Mutations of a nanobody directed at a Lachnospiraceae RHS repeat protein

The chemical problem at this site is to cover a mixed surface. The target, an RHS repeat protein from Lachnospiraceae (possibly a single domain of it), presents strands and loops on which aromatic and aliphatic side chains lie among charged groups and exposed backbone. A binder must bury the nonpolar patches without stranding the polar atoms between them.

Target sequence: MSYIYDENGWLQEIKGELHSKGQTTEKVLRSYTYDTFGRLVKTVTTDYKKNDQTKTITYTYDNVGNRLKEDDGTTTTSYTYNGLDQLKTSTKKKELR

Starting nanobody (VHH): QVQLVESGGGLVQPGGSLRLSCAASGFTLSEYVLYWVRQAPGKGPEWLSHMSPDGSDIKYTDSVKGRFTISRDNAKNTLYLQMNSLKPDDTAVYYCVALDLGERPGMYWGQGTQVTVSS

A model of the two together, with the target as the first chain:
């Protein structure tokens, strides 16, 4: 497993070995995207055993850096905080399609 | 519950040394990509150093290379930053950061510890 960092030192990609048809290749397993404040805003994970299917998770934050939402395309997890920035609630909502 | 708590900051004279600690609870540090990051007054966050989960890939930004050393004590589940030859420009709040590589990736930041380098 290989770790690739961007020019600012943040983890950009994870690469792994894929063994197929007697060949070994190195493939991107996950990529990471950050905002200008260094907060993680997006990950994309690729499953090469499931027709290169991808899973994308996005993250949003309030003005003081508390995580507000995580969204994986199917389920949204939302968070609320008390006046001391302590986690108060965590709520999951699944979208039907 | 995942928690990171930095300690060891304080006031130090130029040329001095400090050792910062980042104690982790609720998870095992050796399963994460680990970072030290600082934020000086009026500036954005600056990445300083990272360590891969197995400790084999360590890098530093140019401004701290040779002066700062990242290390980890797995038995104490604690990350360290040894800071030598400190300069006034090193004055900042210092954060440890852990990036979860699991099935539900996430980024965790400590609350920070203040380092002030002044005569």
């Amino acid at each position: 497993m290989s770790y690739i960092y961007d020019e600012n030192g943040w983890l950009q990609e994870i690469k792994g070995e894929l063994h197929s048809k007697g060949q070994t290749t190195e493939k991107v397993l996950r990529s990471y995207t950050y905002d200008t404040f260094g907060r993680l805003v997006k990950t994309v994970t690729t499953d090469y055993k499931k027709n290169d299917q991808t899973k994308t998770i996005t993250y949003t934050y309030d003005n003081v850096g508390n995580r507000l939402k995580e969204d994986d395309g199917t389920t949204t997890t939302s968070y609320t905080y008390n006046g001391l920035d302590q986690l108060k609630t965590s709520t999951k909502k699944k979208e039907l399609r | 519950q995942v928690q990171l708590v930095e300690s060891g900051g304080g006031l130090v004279q130029p040329g001095g040394s400090l050792r910062l600690s980042c104690a982790a609870s609720g998870f095992t540090l050796s399963e994460y990509v680990l970072y030290w990051v600082r934020q000086a007054p009026g500036k954005g966050p600056e990445w300083l150093s990272h360590m891969s989960p197995d400790g084999s890939d360590i890098k530093y930004t140019d401004s701290v290379k040779g002066r700062f050393t990242i290390s980890r004590d797995n038995a104490k589940n604690t990350l360290y930053l040894q800071m030598n030859s400190l300069k006034p420009d090193d004055t900042a709040v210092y954060y440890c950061v852990a990036l979860d590589l699991g099935e539900r990736p996430g980024m965790y930041w400590g609350q920070g510890t203040q380092v002030t380098v002044s005569s």

All structures here are computed, and each mutation is judged by how a model rates the predicted interface, not by experiment. Numbering is sequential along each chain and follows no antibody scheme. Residues belong to the nanobody unless assigned to the target. Each mutant is made from, and compared with, the working design, meaning the best so far.

Mutant 1. L101R greatly reduces predicted binding. In CDR3, L101 rests against target Y3 and I14, and its backbone hydrogen-bonds to target R30. The mutant cannot be placed reliably, but a positive charge plausibly suits neither the nonpolar patch nor the neighbouring arginine.

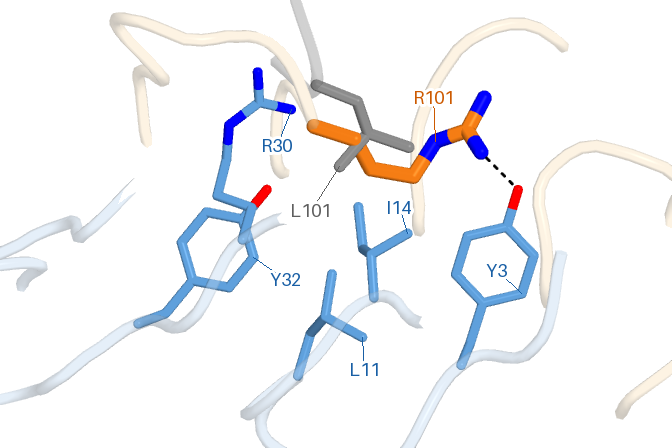
L101R is shown near target Y3, I14 and R30, with the old side chain gray, the new one orange and target residues blue. Throughout, dashed lines are the polar contacts of just the one model drawn; only those that persist from model to model count as bonds in the text.

Mutant 2. P105W comes out behind in the prediction. This CDR3 proline fits against target R30, T43 and I57, with a backbone hydrogen bond to target Y59. No dependable model emerges for tryptophan, which may be too large and also removes proline's restraint on the loop.

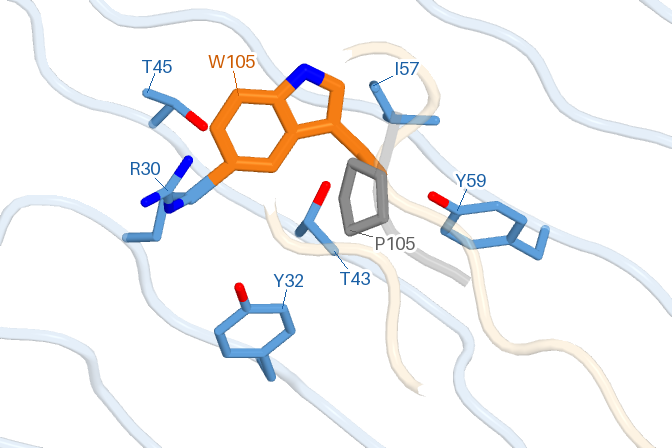
P105W is shown with target R30, T43, I57 and Y59.

Mutant 3. L99Y is a much poorer predicted binder. L99, in CDR3, makes hydrophobic contact with target L11 and Y32. The mutant's placement is uncertain, so crowding by the longer, rigid ring is only an inference.

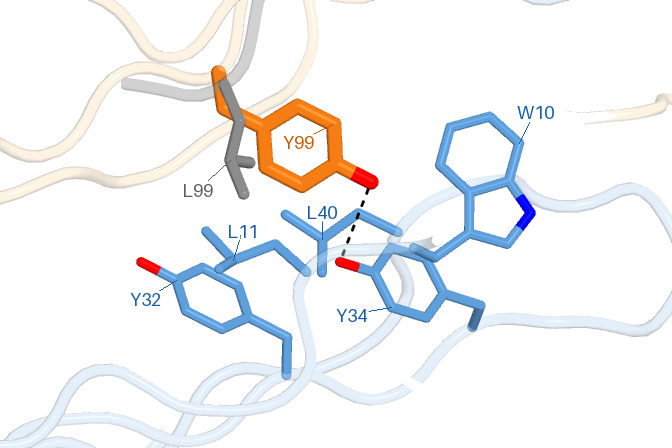
L99Y is shown among target L11, Y32 and Y34.

Mutant 4. D57E leaves predicted binding essentially unchanged, and it is not kept. Both acids at this CDR2 position only graze target Y3 and Y5, so the extra methylene has little to act on.

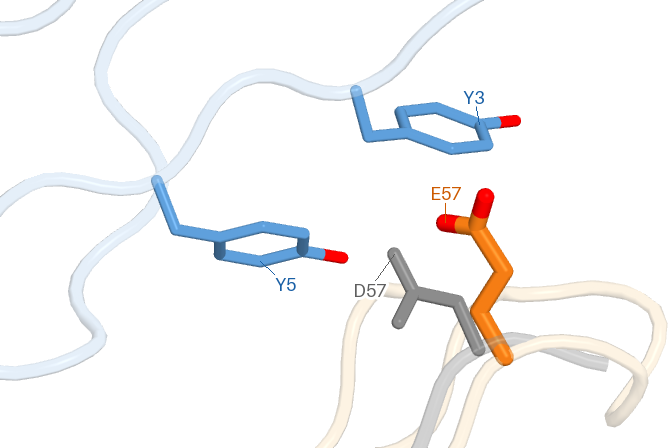
D57E is shown beside target Y3 and Y5.

Mutant 5. V97I is about level in the prediction and is set aside. At the base of CDR3, isoleucine turns a glancing contact with target W10 into proper packing, but framework W109 loses its own contact with that ring. The two changes may cancel.

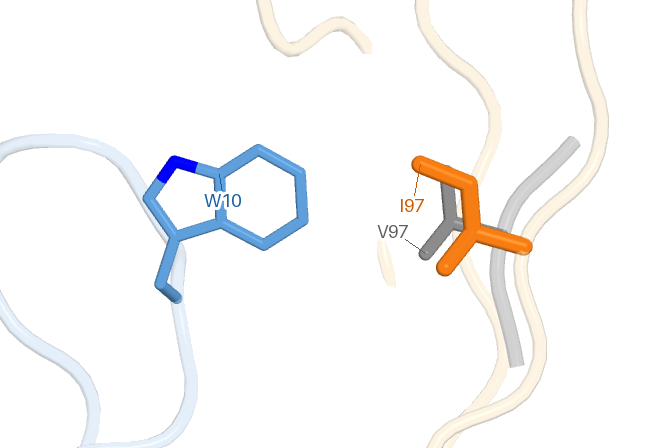
V97I is shown with target W10.

Mutant 6. D57F is disfavored by the calculation. Although the aspartate lies at the fringe of target Y3 and Y5, phenylalanine yields no trustworthy arrangement in which to look for stacking. Since glutamate is tolerated, added bulk or lost polarity could be responsible.

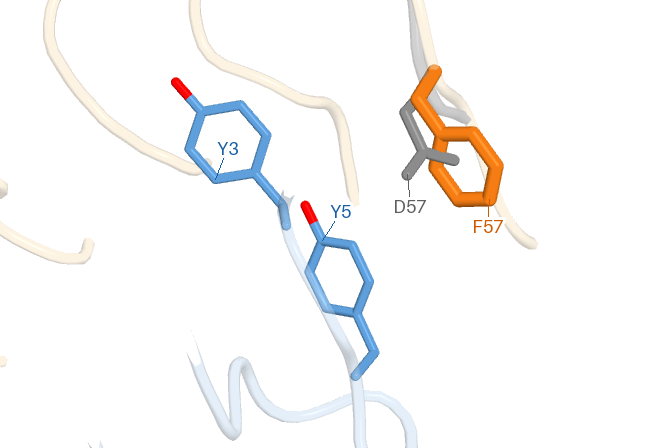
D57F, laid onto the earlier design's pose, is shown near target Y3 and Y5.

Mutant 7. G106L improves predicted binding and enters the working design. The CDR3 glycine scarcely reaches target L40 and Y59, whereas leucine lies against target R67, whose long side chain offers nonpolar surface. R104 also gains contact with target I57, and P105 with target Y32, while L101 loses target I14. Leucine probably fills vacant space and resettles the loop.

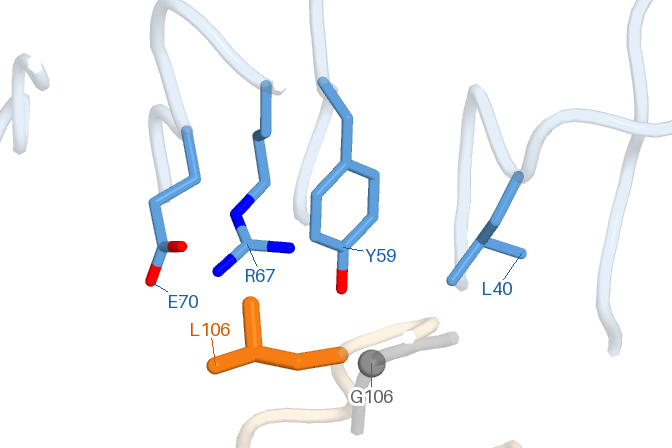
G106L is shown with target L40, Y59, R67 and E70.

Mutant 8. M107Q gives higher predicted affinity and is carried forward alongside G106L. The CDR3 methionine contacts target W10, Y34, R39 and L40. Glutamine gives up the two aromatic contacts, keeps the others and the main-chain hydrogen bond to target R67, and adds hydrogen bonds to the backbone of target G38 and L40. Its amide appears to satisfy loop atoms that methionine, of similar length, leaves unpaired.

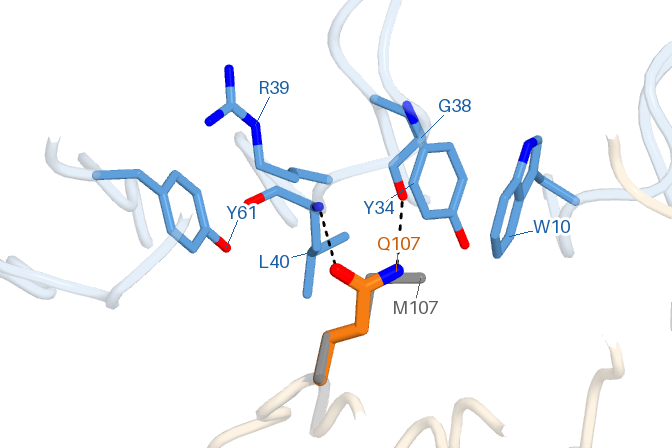
M107Q is shown with target W10, Y34, G38, R39 and L40.

Mutant 9. Y35R falls far behind in the prediction. Y35, in CDR1, both leans on target W10 and hydrogen-bonds to the backbone of target L11. Arginine gives no credible complex; presumably a flexible, charged chain cannot replace a ring that packs while positioning a hydroxyl.

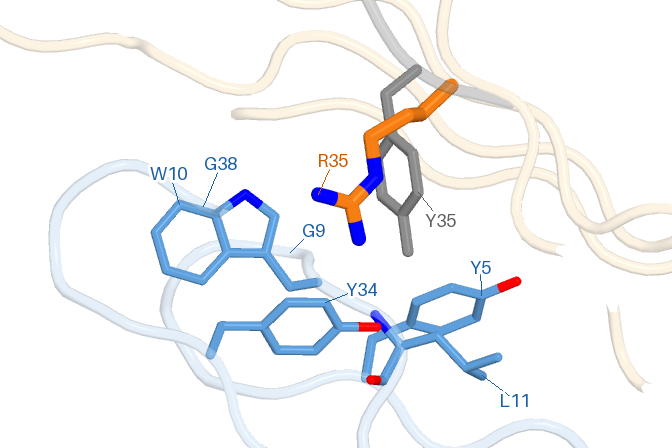
Y35R is shown near target W10 and L11.

Mutant 10. R104E makes no appreciable difference to predicted affinity, so arginine stays. In CDR3, R104 forms salt bridges with target E70 and D72 but sits near the like charge of target K55. Glutamate instead pairs with that lysine and lies unfavorably near the aspartate, while still touching target I57. Either charge seems to meet both attraction and repulsion.

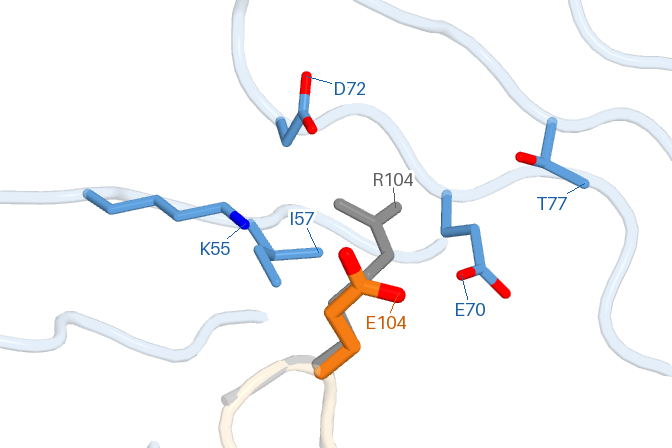
R104E is shown among target K55, I57, E70 and D72.

Mutant 11. Q107Y is strongly disfavored by the calculation. Tyrosine contacts target W10 and Y34 but forfeits all of glutamine's hydrogen bonds. Framework P45 also loses target F37, L99 loses target Y32 and P105 loses target R30. Fresh contacts from V33 and P105 evidently do not compensate, suggesting that the ring shifts the wider interface.

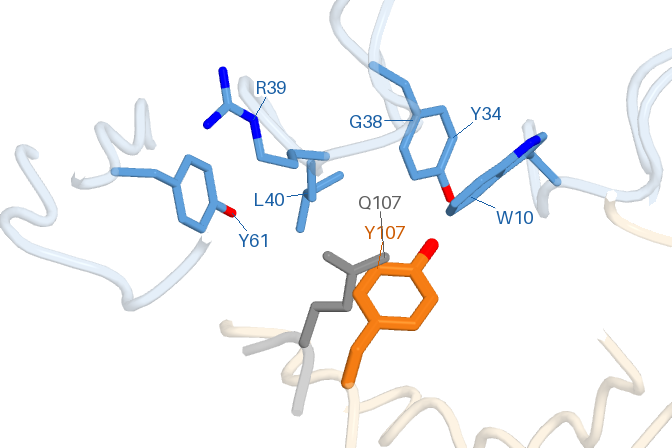
Q107Y is shown with target W10, Y34, G38 and L40.

Mutant 12. V33I is neutral in the prediction and is not adopted. Valine in CDR1 only brushes target Y5 and L11, while isoleucine reaches target Y3. That ring is already contacted by P53 and L101, which may leave little to gain.

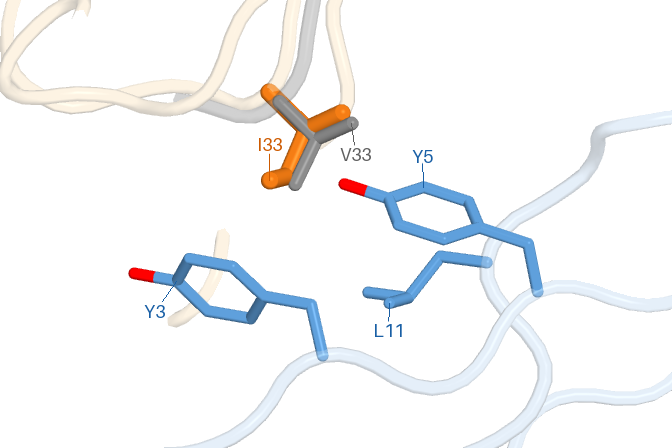
V33I is shown beside target Y3, Y5 and L11.

Mutant 13. L101G lowers predicted affinity. The backbone hydrogen bond to target R30 survives, but leucine's contact with target Y3 disappears, as does that of R104 with target I57. V33 and L106 gain contacts without making up the deficit. Together with L101R, this suggests that the nonpolar side chain itself contributes.

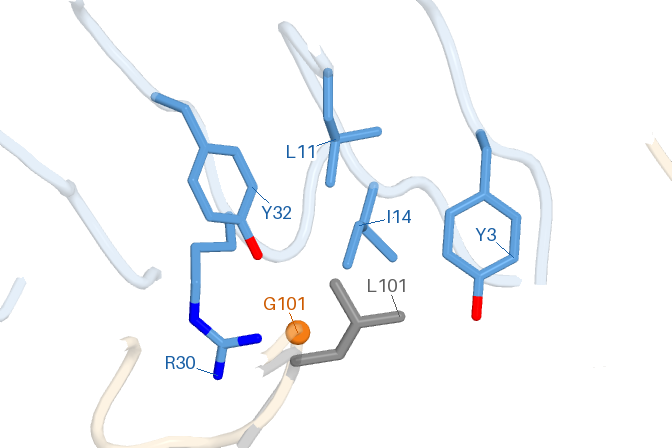
L101G is shown with target Y3, I14 and R30.

Mutant 14. L99I is a poorer predicted binder. Isoleucine retains target Y32 but exchanges target L11 for Y34, while L106 picks up target E70. Because the two isomers share size and hydrophobicity, the branch point probably matters here.

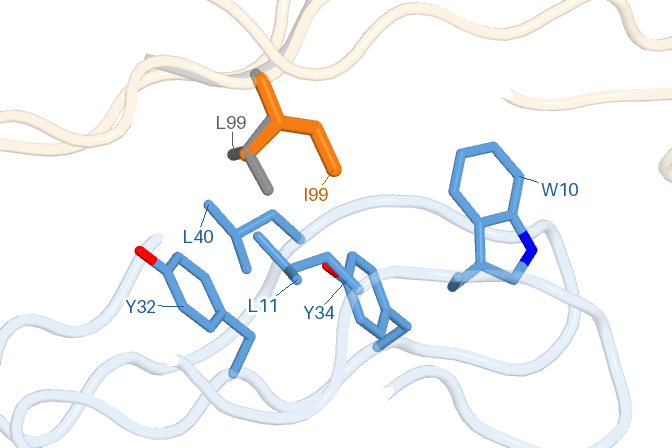
L99I is shown among target L11, Y32 and Y34.

Mutant 15. L99R sharply reduces predicted binding. Arginine contacts and hydrogen-bonds to target Y34, abandoning target L11 and Y32. The loop rearranges: the L101 and G102 backbones bond to target Y32, G102 and P105 lose target R30, and P45 loses target F37. With tyrosine and isoleucine also behind, the position appears to select leucine's particular shape.

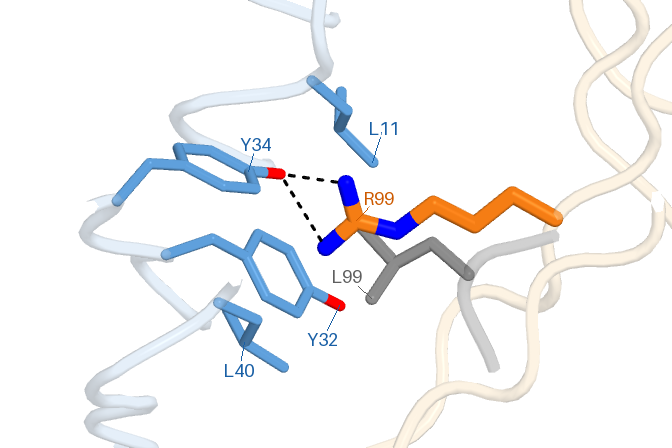
L99R is shown with target L11, Y32 and Y34.

Mutant 16. Q107F comes out far behind in the prediction. Like tyrosine, phenylalanine meets target W10 and Y34 at the cost of glutamine's hydrogen bonds, and P45 and L99 again lose target F37 and Y32, respectively. Gains elsewhere include a salt bridge from E103 to target K55, but do not offset this. The shared pattern implicates the ring more than tyrosine's hydroxyl.

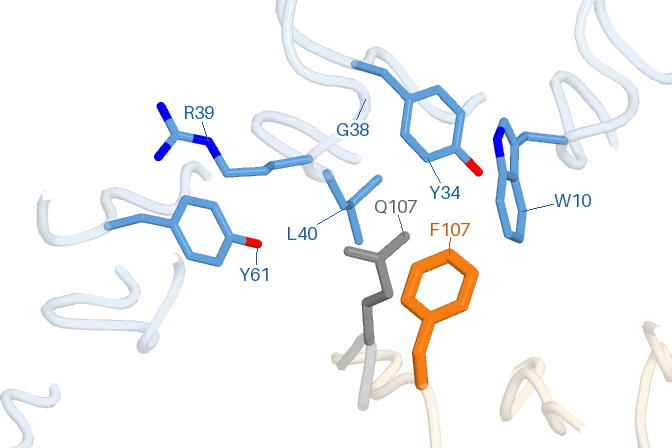
Q107F is shown with target W10, Y34, G38 and L40.

Mutant 17. R104I leaves predicted affinity about where it was and is not retained. Isoleucine only skims target I57 and E70, removing the salt bridges and the repulsion from target K55 together. L101 regains target I14, while P105 loses target Y32. Positive, negative and nonpolar residues thus fare alike, implying little net benefit from these ion pairs.

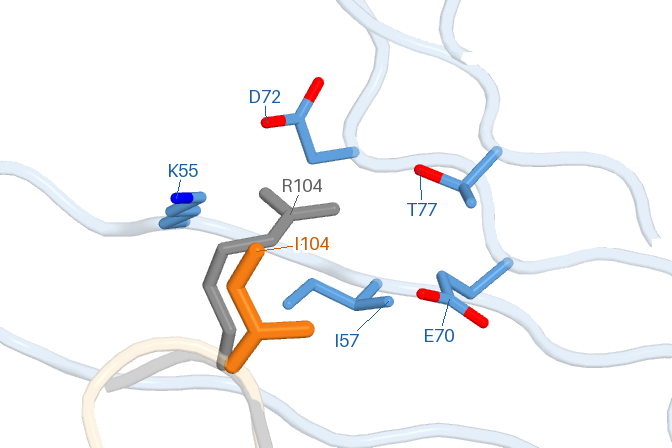
R104I is shown near target K55, I57, E70 and D72.

Mutant 18. Y32A/D100L is favored by the calculation and becomes the working design. Neither nanobody position, 32 in CDR1 or 100 in CDR3, touches the target consistently before or after. Elsewhere, L101 gains target I14, P105 trades target Y32 for I57, and L106 gains target E70. An indirect effect on loop shape is possible, but the contacts do not establish a cause, and neither mutation can be credited alone.

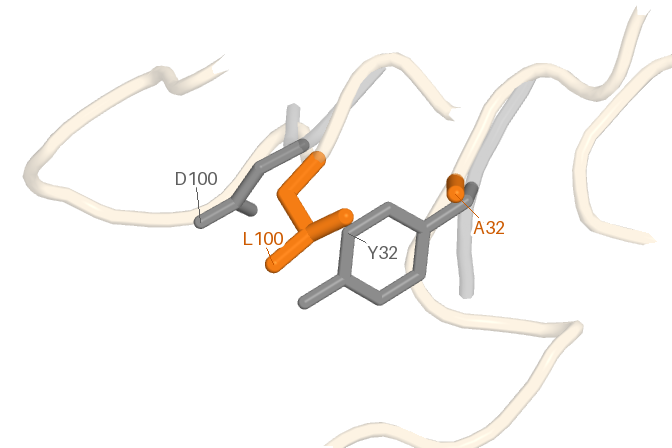
The Y32A/D100L positions are shown, with no target residue close enough to be drawn.

The best design overall is Y32A/D100L/G106L/M107Q. Its predicted binding is far better than that of the starting nanobody, although the modelled interface is only moderately confident.

Final sequence: QVQLVESGGGLVQPGGSLRLSCAASGFTLSEAVLYWVRQAPGKGPEWLSHMSPDGSDIKYTDSVKGRFTISRDNAKNTLYLQMNSLKPDDTAVYYCVALLLGERPLQYWGQGTQVTVSS

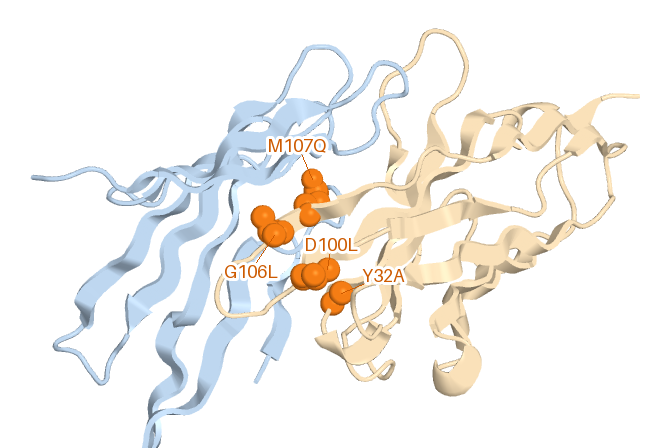
The whole final complex is shown with the target pale blue, the nanobody pale orange and the side chains that differ from the start as orange spheres.

For this target, the predictions favor an interface carried largely by CDR3, with side chains closely matched to their surroundings. They favor leucine at 99 against target L11 and Y32, leucine at 101 against target Y3 and I14, and the compact proline at 105. Position 106 benefits from leucine covering target Y59, R67 and E70, and position 107 from glutamine bonding to the backbone of target G38 and L40. Outside CDR3, Y35 is preferred at target W10 and L11; the surrounding framework contacts remain untested. Alanine at 32 and leucine at 100 are supported only as a pair.

The calculations find little to gain from changing the charge at 104, lengthening the acid at 57, or placing isoleucine at 33 or 97. They argue against arginine at 35, 99 or 101, against the aromatic rings tried at 57, 99, 105 and 107, and against isoleucine at 99 or glycine at 101. Although the target surface is rich in aromatics, the predictions favor aliphatic packing and well-placed hydrogen bonds over additional rings.